Mutating a minibinder against a Pedobacter Imm1 family immunity protein

The target, an Imm1 family immunity protein from an unclassified Pedobacter (possibly one domain of it): MQLDFDKWNHNVNIGKSIDLTNADFSIVLEKFNQLDQKQFTQIILGGDNDHLIVGGGKGNYVCTFSTNNNDEFYNLINKAASENEDIDLVTGGQEGTFPATIVVGEDAALKALKYYFENQKMNPDLTWEE

The starting binder, 89 residues long: GKRRVKVKATRTGPKRFRVTVRDADGVREFEMDLSSYKGPKVPIAPAIRELIAAAKRELGIPADAKVLFIMPPYVSENQLAFAFEVVED

This is the structural model for those sequences.
Amino acid sequence: MQLDFDKWNHNVNIGKSIDLTNADFSIVLEKFNQLDQKQFTQIILGGDNDHLIVGGGKGNYVCTFSTNNNDEFYNLINKAASENEDIDLVTGGQEGTFPATIVVGEDAALKALKYYFENQKMNPDLTWEE
Amino acid sequence: GKRRVKVKATRTGPKRFRVTVRDADGVREFEMDLSSYKGPKVPIAPAIRELIAAAKRELGIPADAKVLFIMPPYVSENQLAFAFEVVED
């Protein structure tokens, strides 16, 4: 299992991949806490076929489990959000508009990351929708 | 309901992609040639914009239709993957 993180220098991503074999969760937490929607906008936990993507920063995150070589995906749902609201975020170095229902806070994003780090699965205590 | 579109692009050259566009009605596959782009390799941002435009054309979605992303873009050396939904009247 690996952790990919981006780092933007203008249009160039100089981010890296970290091998998590025998790693502690602290490195994942460090890279998550760096997310600022500017220089650091996305981390990816897992591998090429199955992974958890967390994009955003500064308290607003989109958390997506992608599987079957990116053919299927599930979003972590913010049940408190309005179905009629949209939120602008920078994810993967790209400005984009997202439904508020898939934009979660720091606590939910961390719960998803920790569970995925430990189990390589979506956290069953959270709500995910395809 | 809102129309959801999944896009996966596999690099076949520095400025070329094999594109799969998937919605509820099926799958479309085509080649996208961005040879007009200046520079040795197409950066991520222009590629995503071109992919959204191409997906709209393939699916008969108006070019000016508003879209919302429903996946952060996955980017590797050889693959782009993302998804969006169309805002309908």
């Amino acid at each position: 299992m690996q952790l990919d993180f981006d780092k933007w220098n203008h249009n160039v991503n100089i981010g890296k991949s970290i091998d998590l074999t025998n790693a502690d969760f602290s490195i994942v937490l460090e890279k998550f806490n760096q997310l600022d929607q500017k220089q650091f906008t996305q981390i990816i936990l897992g591998g090429d076929n199955d992974h958890l993507i967390v994009g955003g920063g500064k308290g607003n995150y989109v958390c997506t489990f992608s599987t079957n070589n990116n053919d299927e995906f599930y979003n972590l749902i913010n049940k408190a959000a309005s179905e009629n609201e949209d939120i602008d975020l920078v994810t993967g170095g790209q400005e984009g508009t997202f439904p508020a229902t898939i934009v979660v806070g720091e606590d939910a994003a961390l719960k998803a990351l920790k569970y995925y780090f430990e189990n390589q699965k979506m956290n069953p205590d959270l709500t995910w929708e395809e | 309901g809102k129309r959801r579109v999944k896009v996966k692009a596999t690099r076949t050259g520095p400025k070329r992609f094999r594109v799969t566009v998937r919605d509820a009605d099926g799958v479309r596959e085509f080649e996208m040639d961005l040879s007009s782009y200046k520079g040795p390799k197409v950066p991520i941002a222009p590629a995503i914009r071109e992919l959204i435009a191409a997906a709209k054309r393939e699916l008969g979605i108006p070019a000016d239709a508003k879209v919302l992303f429903i996946m952060p873009p996955y980017v590797s050396e050889n693959q782009l993957a993302f998804a969006f939904e169309v805002v309908e009247d």

The site lies mostly on target strands. Binder residues 68 to 71, in strand 4, run along target F73, N75 and G96 to P99. The binder loop from P72 to Y74 meets target Q42, I44, H51, I53, V62 and T91. Binder strand 1 faces target N69, D71 and E130, and the binder helix approaches target Q94.

All structures and binding effects here are inferred by computation, and none has been observed. Each mutant is built on the incumbent, the best design so far, and compared with it. Residues belong to the binder unless marked as the target's.

Q: What do R4->K and K8->Q do to the starting design?

A: The mutant scores about level, so the start remains the incumbent. K4 keeps the arginine's hydrogen bond to the backbone of target E130. Q8 gives up the salt bridge to target D71 but bonds to the backbone of target N69 and N70. A neutral hydrogen bond donor appears adequate here.

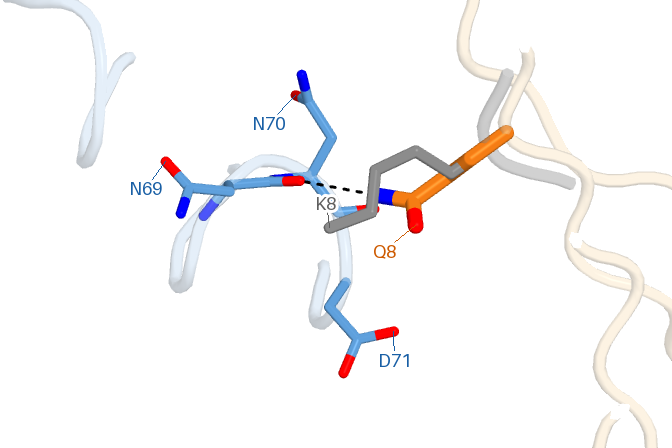
K8->Q beside target N69, N70 and D71, with the old side chain gray, the new one orange and target residues blue. These views use one predicted model apiece and draw its polar contacts as dashes; the discussion ignores those that don't recur across predictions.

Q: How does a mutant with A83->G and E85->D fare?

A: It is predicted to bind worse and is dropped. Both strand 5 side chains shorten, removing the A83 contact with target F73 and the faint E85 contact with target P99. I70 also loses target P99. Glycine offers an aromatic ring no side chain to rest against and tends to loosen strands, which may explain the loss.

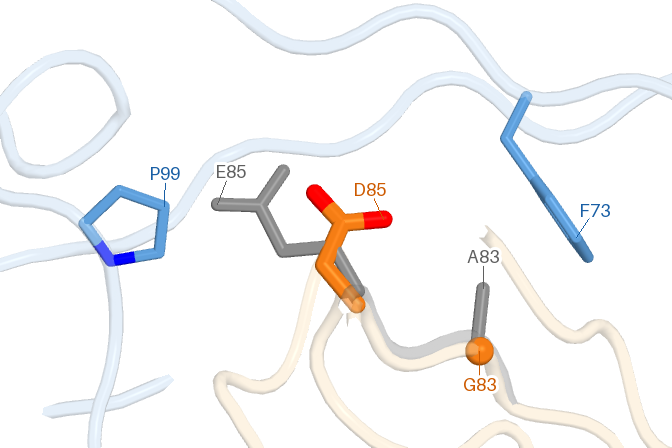
A83->G and E85->D with target F73 and P99.

Q: What follows from combining K8->Y, F69->N, M71->Y and Y74->H?

A: A large predicted loss, and none is kept. Y8 forfeits the lysine's polar contacts. N69 retains the backbone pairing with target T97 but leaves target G96, while Y71 still meets target F73. H74 hydrogen-bonds to target H51 but no longer covers target I44 or N70, and A81 and A83 lose their contacts. Reduced nonpolar coverage is a plausible cause, though no single mutation can be blamed.

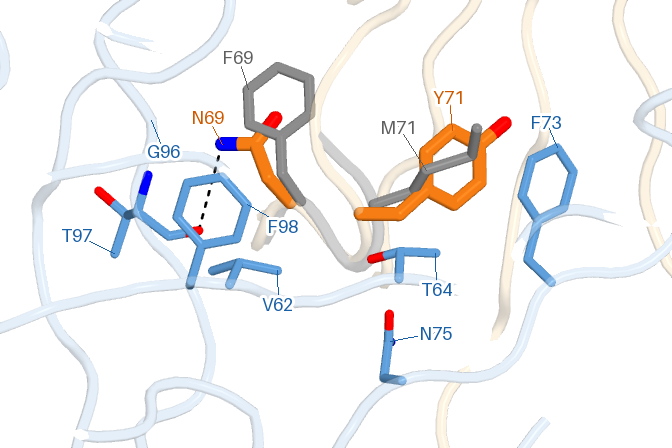
F69->N and M71->Y near target F73, G96, T97 and F98.

Q: Where do K6->N and A83->V leave the design?

A: Below the incumbent by the score, so both are discarded. K6 bonds to the backbone of target D71, lies against target F73 and forms a salt bridge with target E130. The shorter N6 only grazes the first two, and R4 also loses its bond to target E130. V83 keeps target F73, so the visible damage is in strand 1, although the valine may contribute.

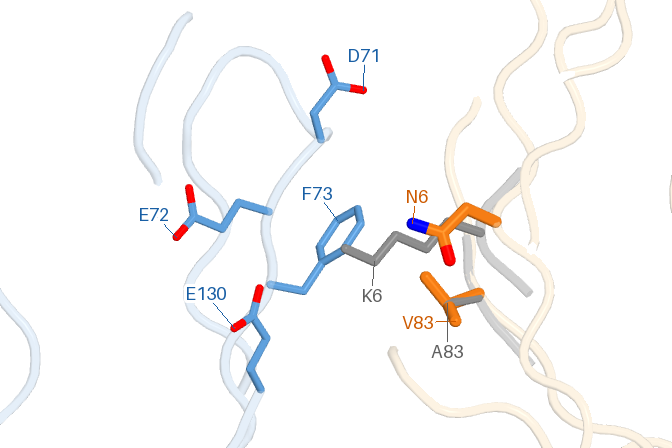
K6->N and A83->V with target D71, F73 and E130.

Q: In the helix, what is the effect of A45->I and I48->L?

A: There is no appreciable change in the score, and the incumbent stays. Where alanine only brushes target Q94, I45 reaches target W8, N11 and G93. L48 meets target Q94 just as isoleucine does. Added contact at this edge does not necessarily improve the prediction.

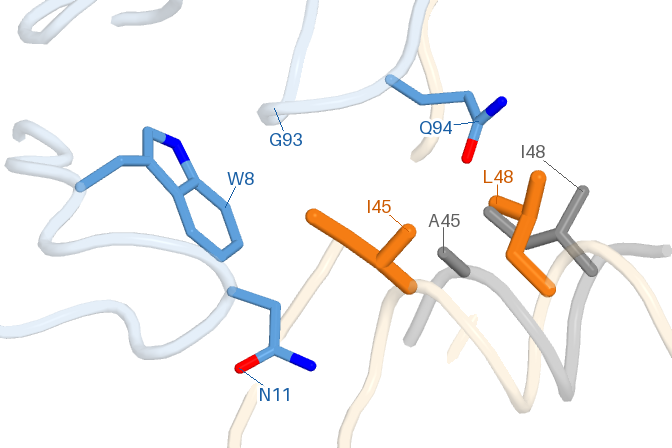
A45->I and I48->L with target W8, N11, G93 and Q94.

Q: How does the pair K6->L and M71->K compare?

A: It is predicted to bind better and becomes the incumbent. L6 trades the lysine's varied contacts for packing against target D71. K71 keeps methionine's contact with target F73 and adds hydrogen bonds to target S66 and N70. Lysine suits such a spot, with a carbon chain for the ring and an amine for the polar groups. A45 and P72 also gain contacts, and the credit cannot be divided between the mutations.

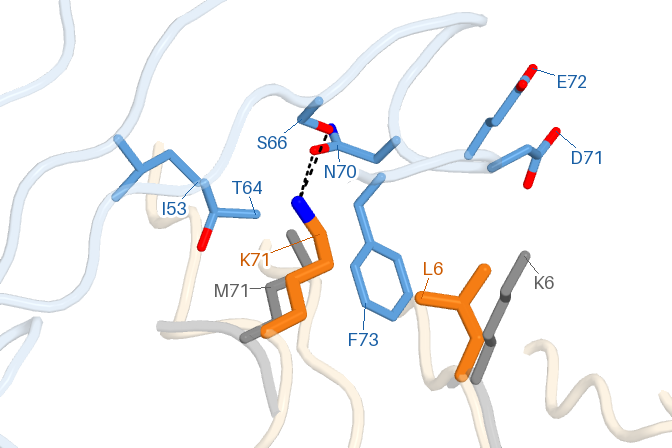
M71->K and K6->L with target S66, N70, D71 and F73.

Q: What happens with R49->D and L68->A?

A: Predicted binding is essentially unchanged, and neither is adopted. D49 gains a hydrogen bond to target Q94. A68 still touches target T97 and P99 but loses target D86, as does the K66 salt bridge. Either these contacts matter little or the gains and losses cancel.

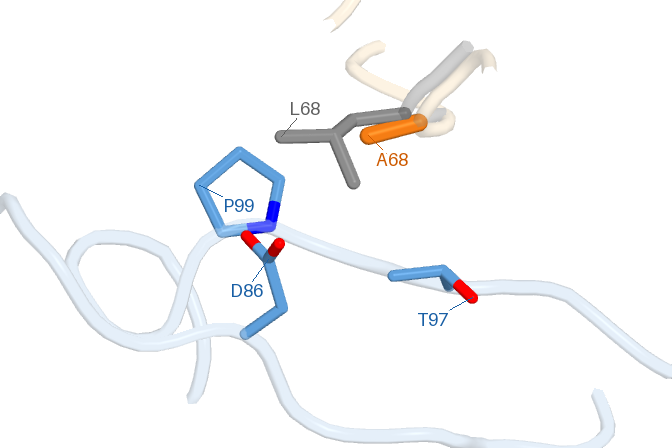
L68->A beside target D86, T97 and P99.

Q: What comes of L6->R together with P72->L?

A: The mutant is far inferior by the score and is rejected. R6 makes the same contacts as the original lysine. In the loop, P72 nestles among target I53, V62 and T64, whereas L72 leaves target T64 and reaches target V54, T91 and F98. Neighboring P73 loses target T91. Proline's compact ring may hold a loop shape that leucine cannot, though the arginine's share is unknown.

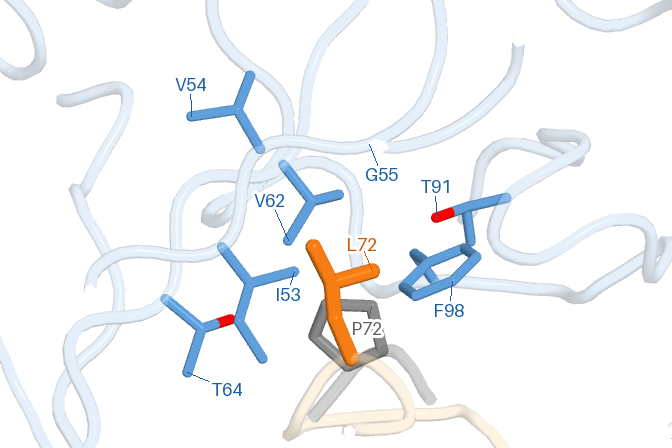
P72->L among target I53, V54, V62, T64, T91 and F98.

Q: How do L6->V and A83->T perform?

A: They score far below the incumbent, which stays. L6 normally rests against target D71, and A83 against target F73. Both replacements branch close to the backbone and might fit poorly, but the mutant cannot be placed reliably on the target, so contacts cannot explain the result.

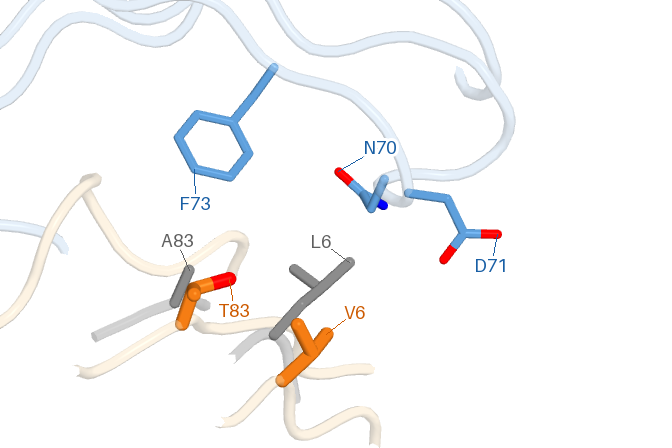
L6->V and A83->T with target N70, D71 and F73.

Q: What is the result of R4->G and P73->S?

A: A predicted loss, and the pair is set aside. G4 removes marginal contacts with target F73 and E130. S73 preserves the backbone hydrogen bond to target Q42 but lacks proline's packing against target T91. Both mutations allow more backbone motion, so lost rigidity may matter too.

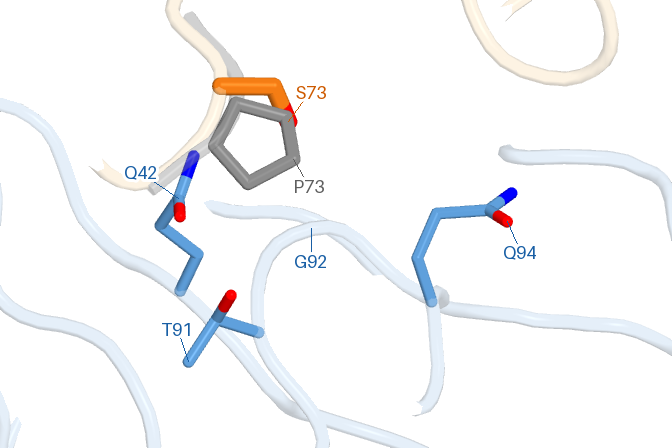
P73->S beside target Q42, T91, G92 and Q94.

Q: How does the design respond to K38->R and K71->M?

A: It scores about the same, so the incumbent is retained. Loop position 38 stays clear of the target. M71 lies against target N70 and F73 without the lysine's hydrogen bonds, while Q79 picks up a bond to target N70. The amine therefore seems dispensable, which suggests that L6 has a part in the earlier gain.

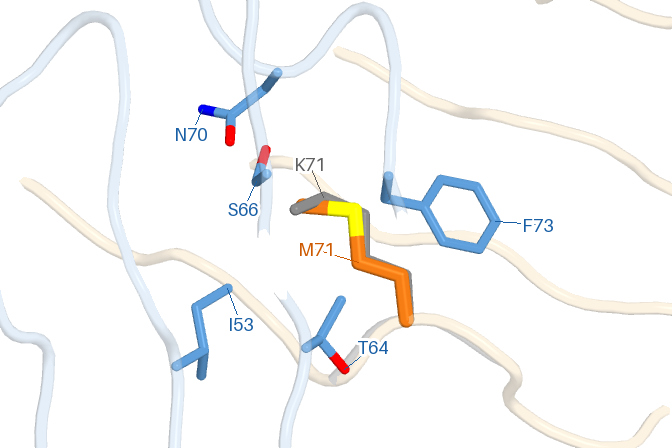
K71->M with target S66, N70 and F73.

Q: And R4->Y with K71->N?

A: This mutant is predicted to bind much worse and is discarded. Y4 makes no lasting contact. N71 touches target T64 and F73 but leaves target S66 and N70, and I70 loses target F73. Since methionine is tolerated, asparagine's shortness is a likelier problem than its lack of charge, though Y4 may also cost something.

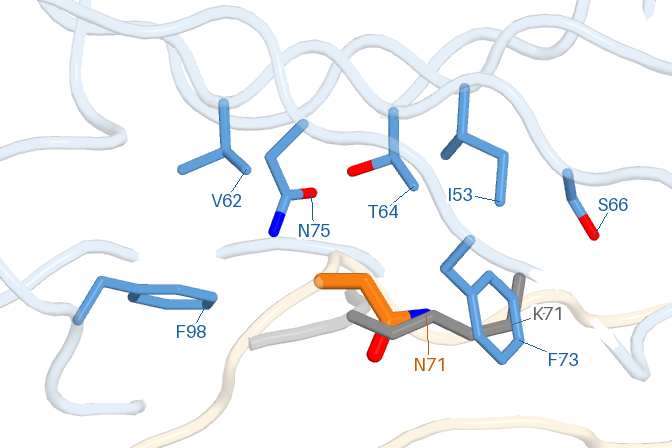
K71->N with target T64, S66 and F73.

Q: What do R4->I, V67->T, I70->L and K71->Y do together?

A: They bring a large predicted loss and are not carried forward. R4 and V67 are peripheral, but I70 sits against target F73 and P99, with its backbone bonded to target N75. Reshaping it while putting a rigid ring at 71 could disturb the center of the interface. That is conjecture, because the modelled complex is too uncertain to read.

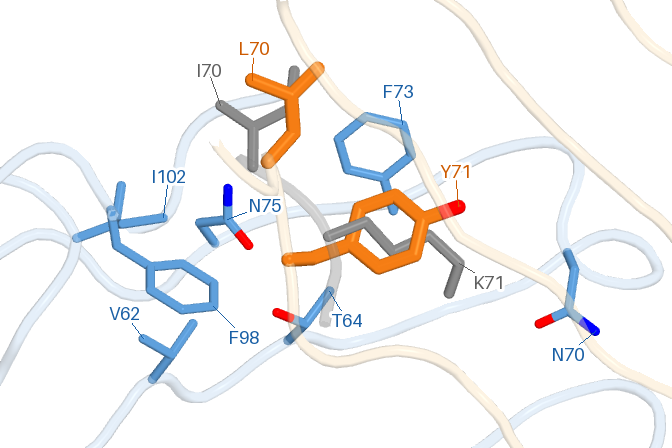
K71->Y and I70->L near target N70, F73, N75 and F98.

Q: How does a mutant carrying M32->L, I44->V, A45->S and N78->R compare?

A: It is superior by the score, and all four mutations enter the new incumbent. S45 hydrogen-bonds to target Q94, replacing alanine's backbone bond to that residue and its contact with target W8. V44 comes within grazing distance of target W8 and G92, and P43 gains target N11. The helix may be seated better, but L32 and R78, which stay off the target, could also contribute indirectly.

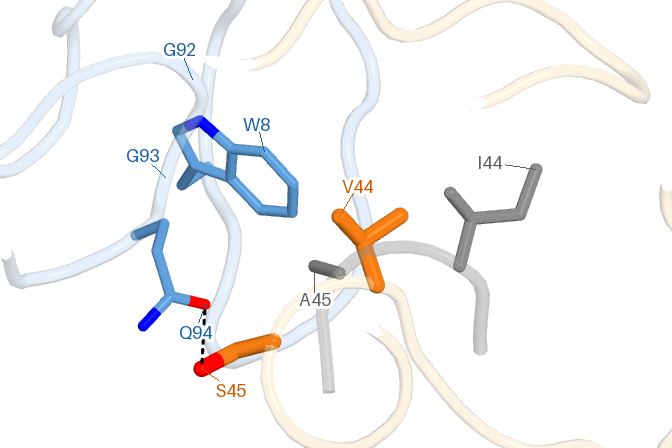
A45->S and I44->V with target W8, G92, G93 and Q94.

Q: What is the outcome of R4->M, V44->H, V67->A and K71->Y?

A: The mutant scores far below the incumbent and is rejected. With no dependable model of the complex, its contacts offer no explanation. Of the residues replaced, only K71 is firmly engaged, with target S66, N70 and F73. Tyrosine at 71 again accompanies a large loss, which makes it suspect, though it always comes with other mutations.

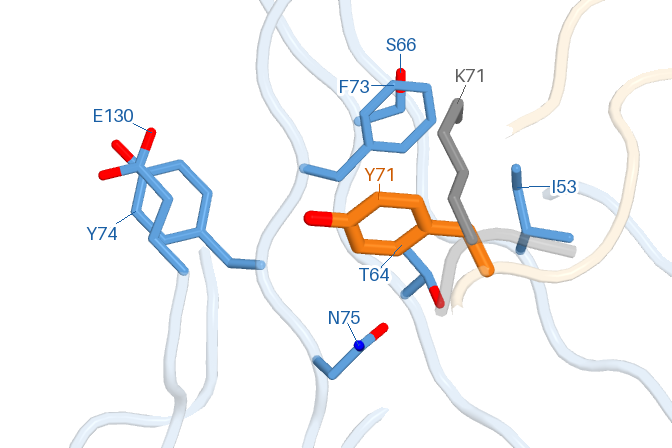
K71->Y near target T64, S66, F73 and N75.

Q: What about F30->L, K41->R, S45->A and K71->M?

A: The two designs are roughly tied by the score, and the incumbent holds. Positions 30 and 41 lie off the interface. A45 gives up serine's bond to target Q94, and M71 again keeps target N70 and F73 without hydrogen bonding. The serine's bond is thus unlikely to account for the preceding gain by itself.

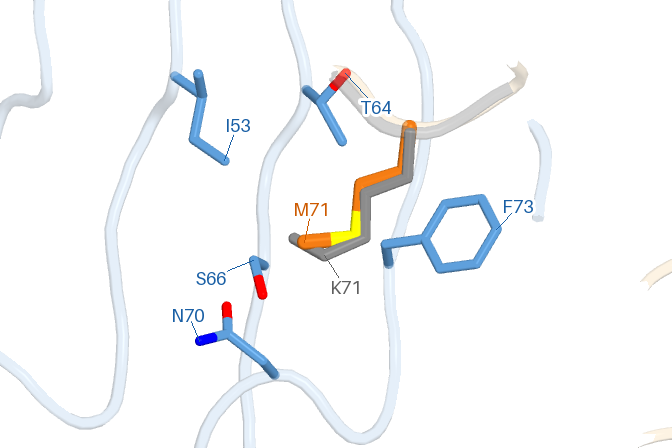
K71->M beside target T64, S66, N70 and F73.

Q: How do S45->D, L68->Y, K71->M and A81->V fare?

A: They are inferior by the score, and none is kept. D45 still bonds to target Q94, Y68 keeps target D86, T97 and P99, and V81 keeps target N70. However, M71 now misses target N70, P72 loses target T64, and P43 loses target N11. Methionine is tolerated in other mutants, so the added bulk or charge may shift the binder, but the contacts do not settle it.

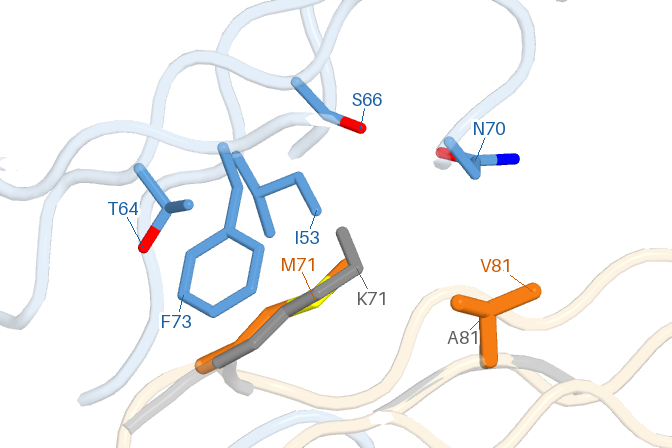
K71->M and A81->V with target T64, N70 and F73.

Q: What do K8->Q and P72->H do?

A: They produce a large predicted loss, so the incumbent stays. Q8 loses the salt bridge to target D71, a change tolerated earlier, which points toward H72. Histidine reaches target V54 and F98 and hydrogen-bonds to target T91, but it leaves target T64, while K71 loses target N70 and P73 loses target T91. Like leucine, it seems to gain contacts by unsettling its neighbors.

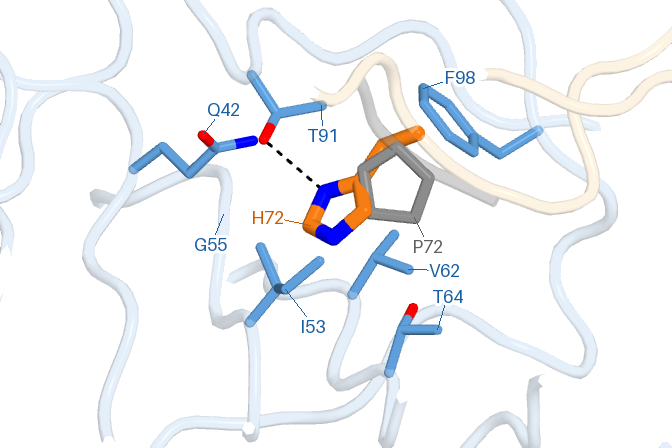
P72->H among target I53, V62, T64, T91 and F98.

Q: How do R49->D and L68->A behave on the present incumbent?

A: They leave predicted binding about where it is and are not adopted. D49 again bonds to target Q94, and A68 keeps target T97 and P99 while both it and K66 lose target D86. The repeat suggests that contact with target D86 is negotiable.

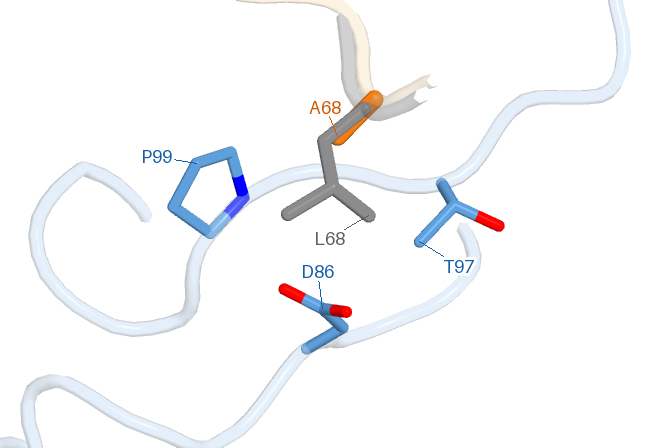
L68->A with target D86, T97 and P99.

The best design overall carries K6->L, M32->L, I44->V, A45->S, M71->K and N78->R. It scores far above the start, and its interface is predicted with confidence.

Its sequence: GKRRVLVKATRTGPKRFRVTVRDADGVREFELDLSSYKGPKVPVSPAIRELIAAAKRELGIPADAKVLFIKPPYVSERQLAFAFEVVED

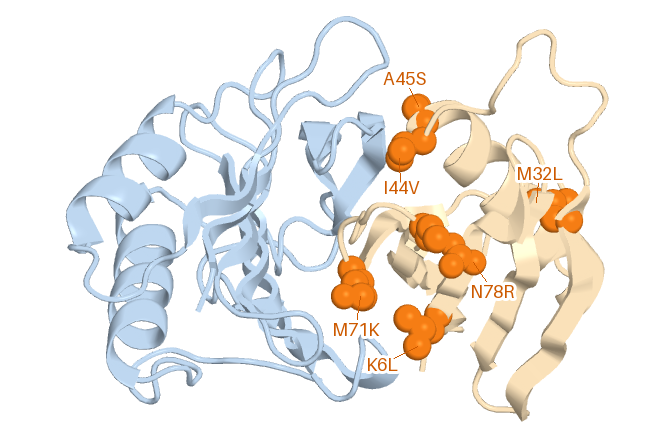
The final complex, with the target pale blue, the binder pale orange and side chains that differ from the start as orange spheres.

For this target, the predictions favor an interface carried by binder positions 69 to 74. Keep F69 against target G96 and F98, with its backbone paired to target T97, and I70 against target F73 and P99. Position 71 appears to need a long, flexible side chain, lysine or methionine, lying across target N70 and F73. Prolines are favored at 72, by target I53, V62 and T64, and at 73, by target T91. Y74 covers target I44 and H51.

Around this core, the best design has leucine at 6 against target D71 and small alanines at 81 and 83 against target N70 and F73. Position 8 accepts lysine or glutamine, position 45 serine or alanine, and position 68 leucine or alanine.

The predictions most clearly discourage leucine or histidine at 72 and tyrosine or asparagine at 71. Glycine, valine and threonine at 83 also appear only in mutants that score lower. Each of these comes with other mutations, so the individual assignments remain inferences.